# Fitting a minibinder to SecB

A binder pays to strip water from every charged or polar group it covers, and must recover that cost through hydrogen bonds, ion pairs and buried nonpolar surface. Such is the problem posed by this site on the protein-export protein SecB from Caproiciproducens galactitolivorans, where charged and hydrophobic side chains lie intermingled. All structures and outcomes here are computed, not measured.

Target sequence: MKINNQITADIQFIGSCIQRTKISNNIIRLDDDAVREFGIDIDVPEIERNESLALIGIVNLGIIVNVKDKKNNKKTKIDILIQGCFSSANPELSEDKFKAMLYINGGSALYSIARSFICNISANIYESGKLLLPMINIIEFIKEKIKEEKQAKPKAASEQLDKTTKNN

Starting 69-residue minibinder: MSELLRRFLNGRLRHRLKYIVLRLTEDGELVPSPYADIDADQDDEEYDAAIDAMWDEADAEFDAMEAAQ

The two are predicted to dock like this:
């Protein structure tokens, strides 16, 4: 009759672009004990539902890799921005559910691209040694992102807004 | 074609990132960086200037080492 659609995802990957790549390096041989830091952000700036009820969404992935060779005070910085575009043709999918899928499925797709790209960059900038993005739990990453955004907001501004809403 | 898809294909989409910074310890554990500043509105020009400063320091150290040889 018809193909079992349990195999196909409700979200499809339309394409991606590495929009920013900045590399600065003076490490020649990367030691195993060099300090490695990874700055990571996954963001969903825009979602659009068109007249056909299809959803289109954008995912931004930012990765910064800082490496410090303590023995020689030498450093590597890699700064990458990847932007991906995703869609869903499921008219019953809410924007909220689509946004969650963009963060999780979209973020994972772009993160895999970034891991391969950083591995290739490191293979070419170092005479020896390699950089690999670590595995992360995207769901827990999003929870931590939300937690940190709440800590960054002014407490007084949030309290004033709440009082104004309640008094009206 | 979707207007959002058109903007994506034409590179007309903005971005502003707020990073969470993780440090990989010698034991292979990922931990939040205690020195991370994730006030995320850091200017690209500021990052470029910081990178340039690190390169200038490294170049000065290399020049000093070569002069001592």
């Amino acid at each position: 009759m018809k193909i079992n659609n349990q195999i196909t995802a409700d979200i499809q990957f339309i394409g991606s672009c590495i929009q920013r790549t900045k590399i600065s390096n003076n490490i020649i041989r990367l030691d195993d004990d060099a300090v490695r830091e990874f700055g990571i952000d996954i963001d969903v700036p825009e979602i659009e539902r068109n007249e056909s009820l299809a959803l289109i969404g954008i995912v931004n992935l930012g990765i910064i890799v800082n490496v410090k060779d303590k023995k020689n005070n030498k450093k590597t910085k890699i700064d990458i921005l990847i932007q991906g575009c995703f869609s869903s043709a499921n008219p019953e999918l809410s924007e909220d559910k689509f946004k969650a899928m963009l963060y999780i499925n979209g973020g994972s797709a772009l993160y895999s691209i970034a891991r391969s790209f950083i591995c290739n960059i490191s293979a070419n900038i170092y005479e020896s040694g390699k950089l690999l993005l670590p595995m992360i739990n995207i769901i827990e990453f999003i929870k931590e992102k939300i937690k940190e955004e709440k800590q960054a907001k002014p407490k007084a501004a949030s309290e004033q807004l709440d009082k104004t809403t309640k008094n009206n | 074609m979707s207007e959002l898809l058109r903007r994506f294909l034409n590179g007309r989409l903005r971005h502003r990132l707020k990073y969470i910074v993780l440090r990989l310890t010698e034991d292979g554990e990922l931990v939040p960086s205690p020195y991370a500043d994730i006030d995320a509105d850091q200017d690209d020009e500021e990052y470029d200037a910081a990178i340039d400063a690190m390169w200038d320091e490294a170049d000065a150290e290399f020049d000093a080492m070569e002069a001592a040889q």

Each step makes substitutions in the binder and compares the result with the running best, initially the starting design.

## Step 1. Position 55

Problem: What does Trp55 to Met do in the second helix?

Solution: It is predicted to be neutral. Neither side chain touches the target steadily, so the ring has no evident contact to lose. The starting design stays.

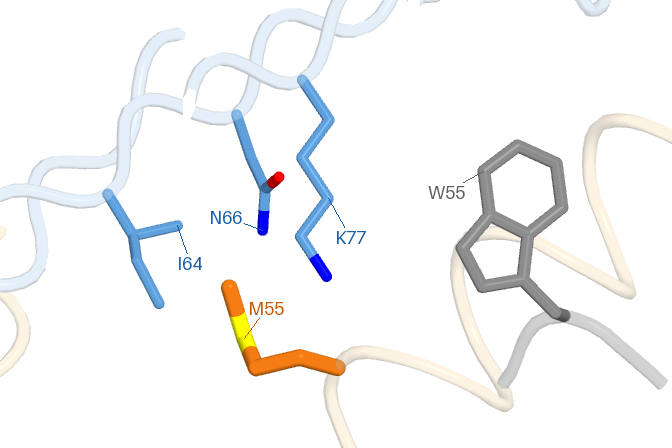
Trp55 to Met near target Ile64, Asn66 and Lys77, with the old side chain gray, the new one orange and target residues blue. Dashes in these pictures mark polar contacts in a single prediction; the text goes by what most predictions agree on, which may be fewer bonds.

## Step 2. Position 44

Problem: Does Asp44 to Asn, removing a charge from the second helix, matter?

Solution: The modelled interaction hardly changes. Asp44 only grazes target Lys22 and Asn makes no lasting contact, so little seems to be at stake. The substitution is dropped.

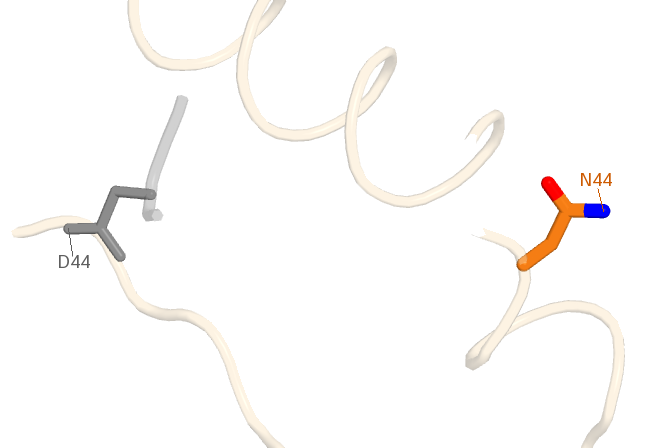
Asp44 to Asn, with no target residue close enough to draw.

## Step 3. Position 62

Problem: How does Phe62 to Tyr, in the same helix, fare?

Solution: The computed effect is neutral. Neither ring settles against the target, and the added hydroxyl finds no partner there. Phe62 stays.

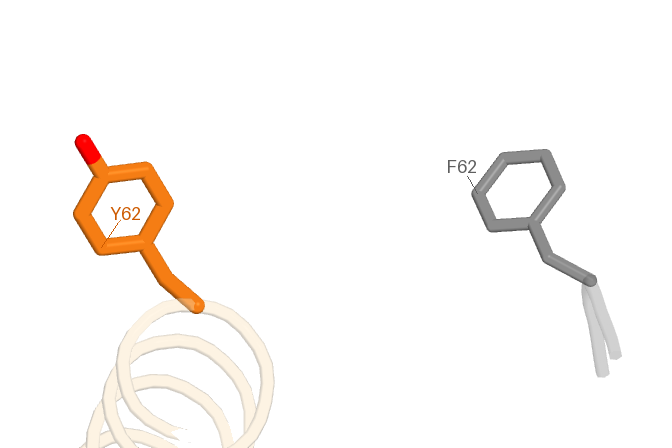
Phe62 to Tyr, with no target residue in range.

## Step 4. Positions 5, 22 and 47

Problem: What follows from Leu5 to Thr in the first helix, Leu22 to Arg in the first strand and Tyr47 to Met in the second helix?

Solution: The modelled interaction gets weaker, and the variant cannot be placed reliably. Originally, Leu5 brushes the target, Tyr47 has no steady contact, and Leu22 pairs its backbone with target Phe38. A charge beside that hydrophobic residue might disturb the pairing, but no single substitution can be blamed. None is kept.

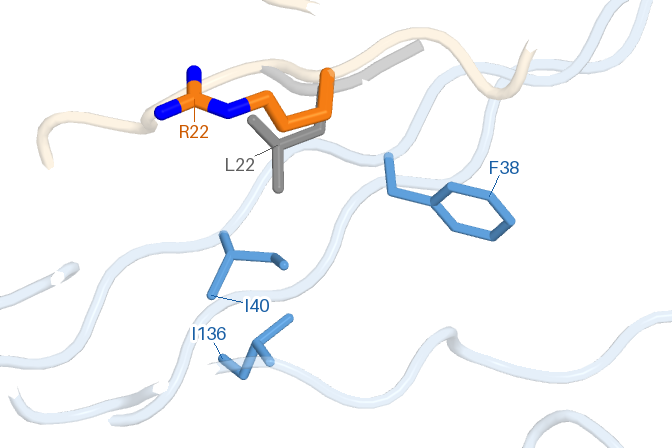
Leu22 to Arg beside target Phe38, Ile40 and Ile136.

## Step 5. Position 55

Problem: What about Trp55 to Leu, a branched aliphatic side chain?

Solution: This is predicted to be neutral. Like Trp and Met, Leu has no stable target contact, and binder Ile20 loses touch with target Lys145 at no apparent cost. The running best is unchanged.

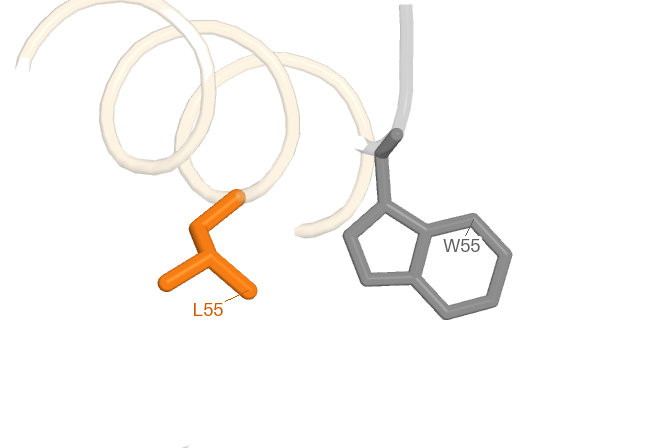
Trp55 to Leu, with no target residue near enough to show.

## Step 6. Positions 16, 30 and 47

Problem: How do Arg16 to Tyr and Leu30 to Gln, in the first and second strands, combine with Tyr47 to Leu?

Solution: The set is computed to be unfavorable, and its placement is uncertain. Arg16 had skimmed target Asp41 and Asp43, while Leu30 rested on target Pro134. Polar Gln may suit that nonpolar ring poorly, though the other substitutions could be responsible. All are discarded.

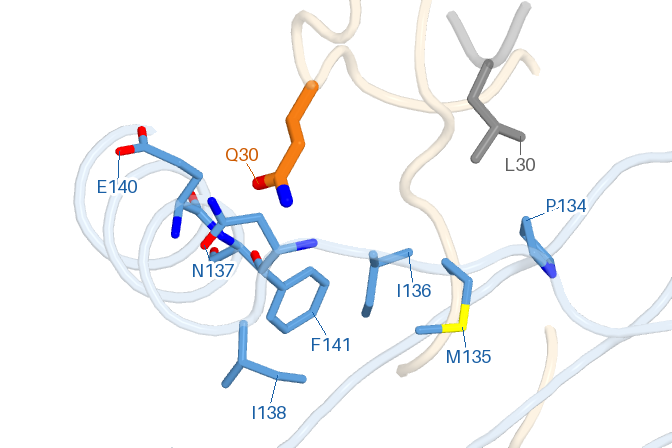
Leu30 to Gln near target Pro134, Met135 and Ile136.

## Step 7. Positions 15, 38 and 62

Problem: What comes of His15 to Phe in a loop, Ile38 to Leu in the third strand and Phe62 to Trp?

Solution: The prediction is roughly neutral, though doubtful because no dependable binding arrangement emerges. Of the original residues, only His15 has a steady contact, with target Leu81. Whether Phe preserves it is unknown, and the starting design remains.

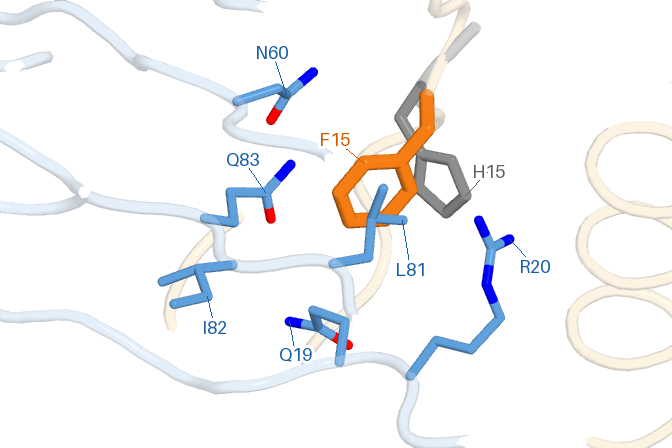
His15 to Phe near target Gln19, Leu81 and Gln83.

## Step 8. Position 61

Problem: What does Glu61 to Lys, reversing a charge in the second helix, do?

Solution: The modelled interaction gets much stronger, and this becomes the running best. Yet neither Glu nor Lys holds a target contact. Elsewhere, binder His15 gains hydrogen bonds to target Gln19 and Gln83, and binder Arg23 nears the like charge of target Lys68. Binder Tyr19 loses its hydrogen bond to target Arg20, and binder Ile20 leaves target Glu144 and Lys145.

These shifts do not explain so large a gain. The second helix now lies against the target, so perhaps the reversal helps this acidic helix settle into place.

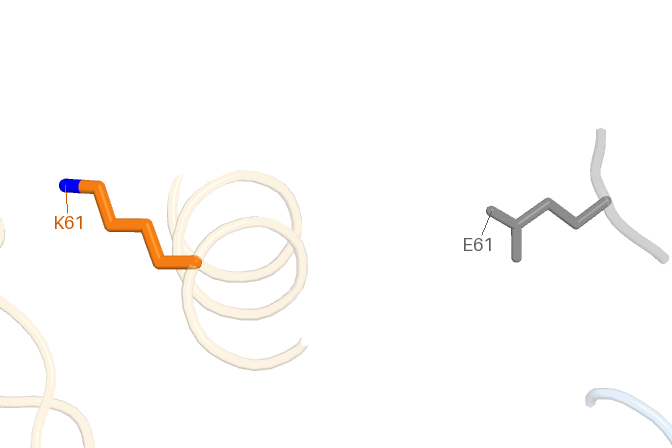
Glu61 to Lys, with no target residue within drawing distance.

## Step 9. Positions 19, 55 and 60

Problem: How does Tyr19 to Phe in the first strand fare alongside Trp55 to Phe and Ala60 to Glu in the second helix?

Solution: The combination is predicted to be beneficial and is carried forward as the running best. Phe19 covers target Gly39, Ile40, Gly62 and Ile64 just as Tyr did. Glycines leave room for a flat ring, and the hydroxyl, already without its target partner, may be dispensable.

Trp55 now meets the target, and Phe retains its contacts with target Glu37, Ile64 and Asn66 while giving up Phe38 and Val65. Position 60 stays clear of the interface. The credit cannot be divided among them.

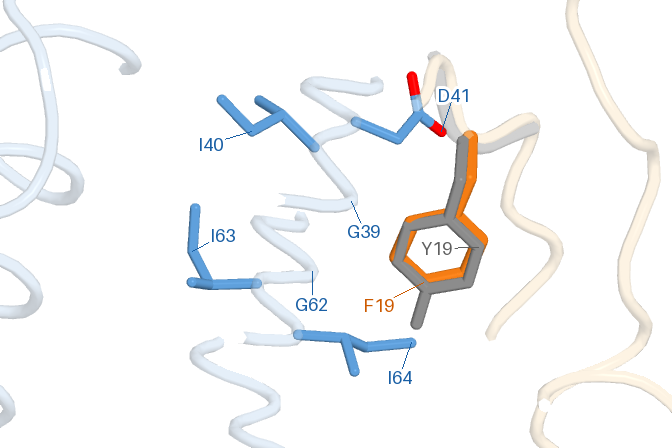
Tyr19 to Phe against target Gly39, Ile40, Gly62 and Ile64.

## Step 10. Positions 18, 22 and 35

Problem: What happens with Lys18 to His and Leu22 to Glu in the first strand, plus Tyr35 to His in a loop?

Solution: The modelled interaction gets much weaker, so the running best stands. The strand's backbone hydrogen bonds survive, but His18 lacks Lys18's salt bridge to target Glu148. Tyr35 had lain along target Glu144, Lys145 and Glu148, hydrogen bonding to the backbone of Phe141 and Lys145, whereas the shorter His reaches only Glu148. Binder Glu26 also loses its salt bridge to target Lys70. A looser hold on the target helix may contribute, as may the new charge at position 22.

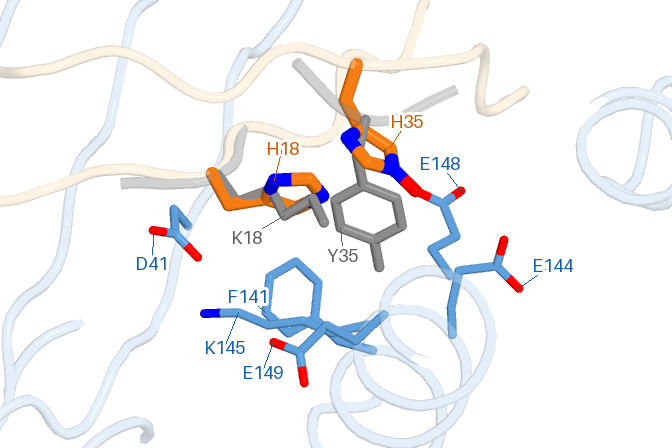
Lys18 to His and Tyr35 to His near target Asp41, Phe141, Lys145 and Glu148.

## Step 11. Positions 17, 20 and 42

Problem: What results from Leu17 to Phe and Ile20 to Ala in the first strand, with Gln42 to Pro in a loop?

Solution: Together they are predicted to be deleterious and are not kept. Phe17 extends beyond target Asp41 to Asn60, Leu61, Gly62 and Leu81, and Pro42 also reaches Leu81. Ala20 keeps its backbone pairing with target Ile40 but no longer reaches Phe141. The binder also loses polar links to target Gln83 and Lys22. Added contacts evidently guarantee nothing, and uncovering Phe141 is one plausible cost.

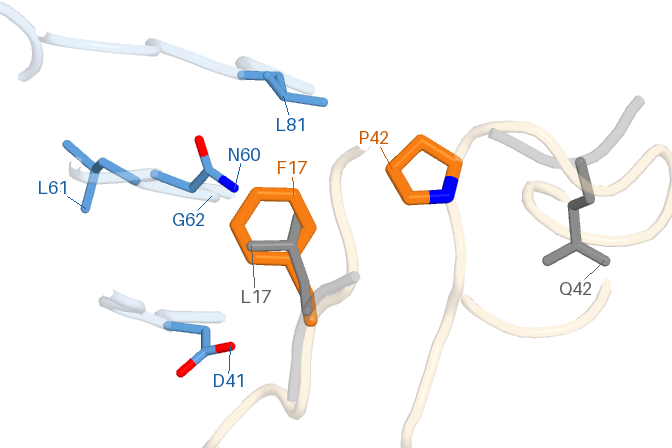
Leu17 to Phe and Gln42 to Pro near target Asp41, Asn60, Gly62 and Leu81.

## Step 12. Positions 8, 34 and 42

Problem: How does Phe8 to Trp in the first helix fare with the loop substitutions Pro34 to Ile and Gln42 to Pro?

Solution: The computed result is neutral, leaving the running best in place. Phe8 covers target Gly15, Ser16, Ile58, Gln83, Gly84 and Cys85. Trp keeps most of this patch and hydrogen bonds to Gln83, though binder Leu13 and His15 lose that residue. Pro42's backbone bonds to target Arg20 in place of binder Ala40, and position 34 stays out of contact. Gains and losses may simply cancel.

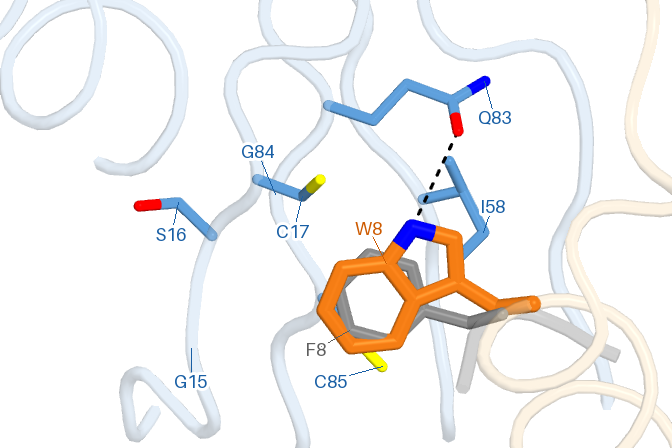
Phe8 to Trp over target Gly15, Ser16, Ile58, Gln83 and Cys85.

## Step 13. Positions 5, 8 and 26

Problem: What is the effect of Leu5 to Met and Phe8 to Pro in the first helix, with Glu26 to Lys in a loop?

Solution: The modelled interaction gets weaker, and the set is dropped. Pro8 abandons the ring's patch and, lacking a backbone NH, may distort the helix. Binder Leu4 slips off target Glu46 and Ile47, although binder Leu9 picks up target Ser16 and Cys85. Lys26 forfeits the salt bridge to target Lys70, while position 5 remains marginal. Either the ring or the ion pair could account for the loss.

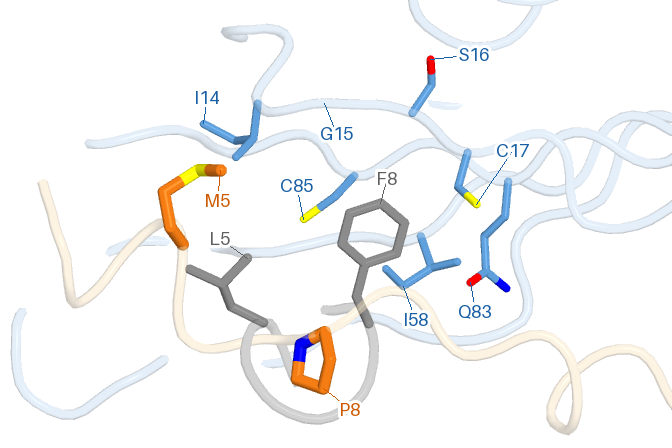
Phe8 to Pro and Leu5 to Met near target Ile14, Ser16, Ile58 and Cys85.

## Step 14. Positions 8, 17 and 55

Problem: What do Phe8 to Arg, Leu17 to Phe and Phe55 to Trp do together?

Solution: They are computed to be strongly unfavorable, and none is retained. Arg8 touches target Ile58 and Cys85 and hydrogen bonds to Gln83, but uncovers Gly15, Ser16 and Gly84. Phe17 and Trp55 both broaden their contacts. A charge on a largely nonpolar patch is a plausible cause, but Phe17 was also in step 11's weaker variant, and Trp55 undoes part of step 9.

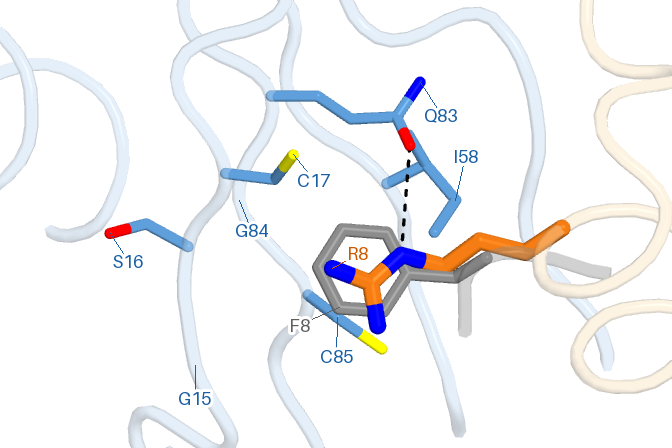
Phe8 to Arg near target Gly15, Ile58, Gln83 and Cys85.

## Step 15. Position 4

Problem: What does Leu4 to Tyr do in the first helix?

Solution: It is predicted to be deleterious, so Leu stays. Leu4 nestles among target Glu46, Ile47, Glu48, Ile56 and Ile58, with a backbone hydrogen bond to Glu48. Tyr retains only Ile56, and binder Ser2 also loses its hydrogen bond to Glu48. The long, rigid side chain probably fits this niche poorly.

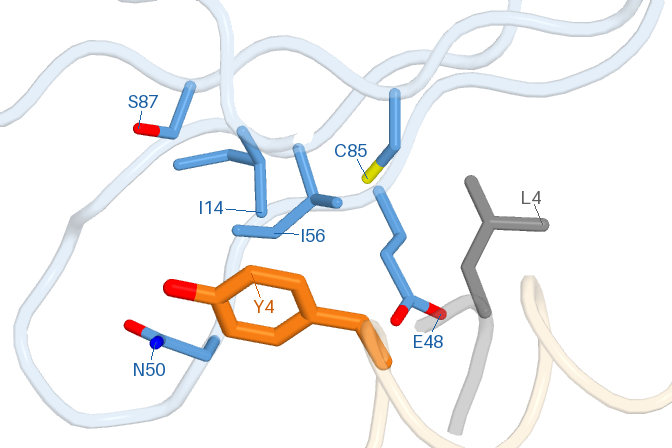
Leu4 to Tyr near target Glu48, Ile56 and Cys85.

## Step 16. Position 23

Problem: What follows from Arg23 to Glu, a charge reversal in the first strand?

Solution: The modelled interaction gets far weaker, with no trustworthy placement, and Arg is kept. Arg23 lies on target Val35 and Glu37 and forms a salt bridge with Glu37, despite the nearby target Lys68. Glu would presumably replace that attraction with repulsion, which Lys68 apparently cannot offset.

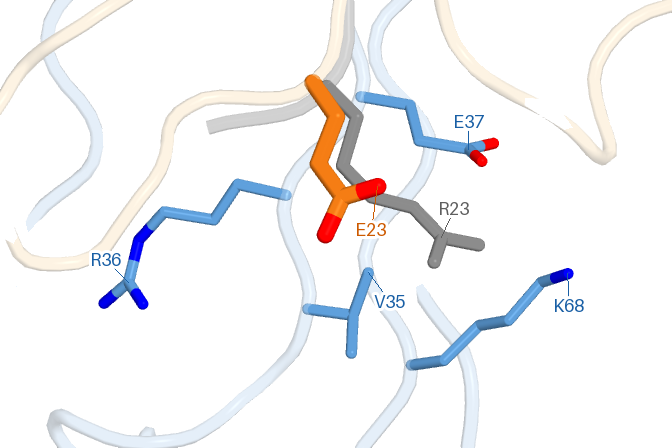
Arg23 to Glu near target Val35, Arg36, Glu37 and Lys68.

## What the predictions favor

The overall best comes from step 9 and carries Glu61 to Lys, Tyr19 to Phe, Trp55 to Phe and Ala60 to Glu. Its predicted interaction is far stronger than the starting design's, and its interface is modelled with confidence.

Final sequence: MSELLRRFLNGRLRHRLKFIVLRLTEDGELVPSPYADIDADQDDEEYDAAIDAMFDEADEKFDAMEAAQ

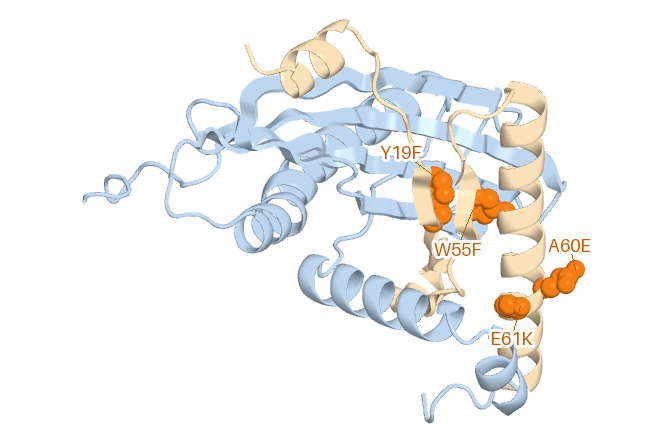
The final complex, with the target pale blue, the binder pale orange and side chains that differ from the start as orange spheres.

The predictions favor a binder strand whose backbone pairs with target Arg36, Phe38, Ile40 and Asp41, flanked by helices that cover the neighboring surface. Single substitutions give the clearest support to Leu over Tyr at binder position 4, Arg over Glu at 23 opposite target Glu37, and Lys over Glu at 61, which appears to act indirectly.

Combined substitutions suggest an aromatic ring at binder position 8, Phe at 19 and 55, and hydrophobic side chains at 20, 22 and 30. They also support keeping binder Lys18 and Tyr35 against the target helix, and binder Glu26 opposite target Lys70.

The predictions argue against a bulky ring at position 4 and an acid at 23. More tentatively, they disfavor Pro or Arg at 8, Phe at 17, Ala at 20 and a charge at 22.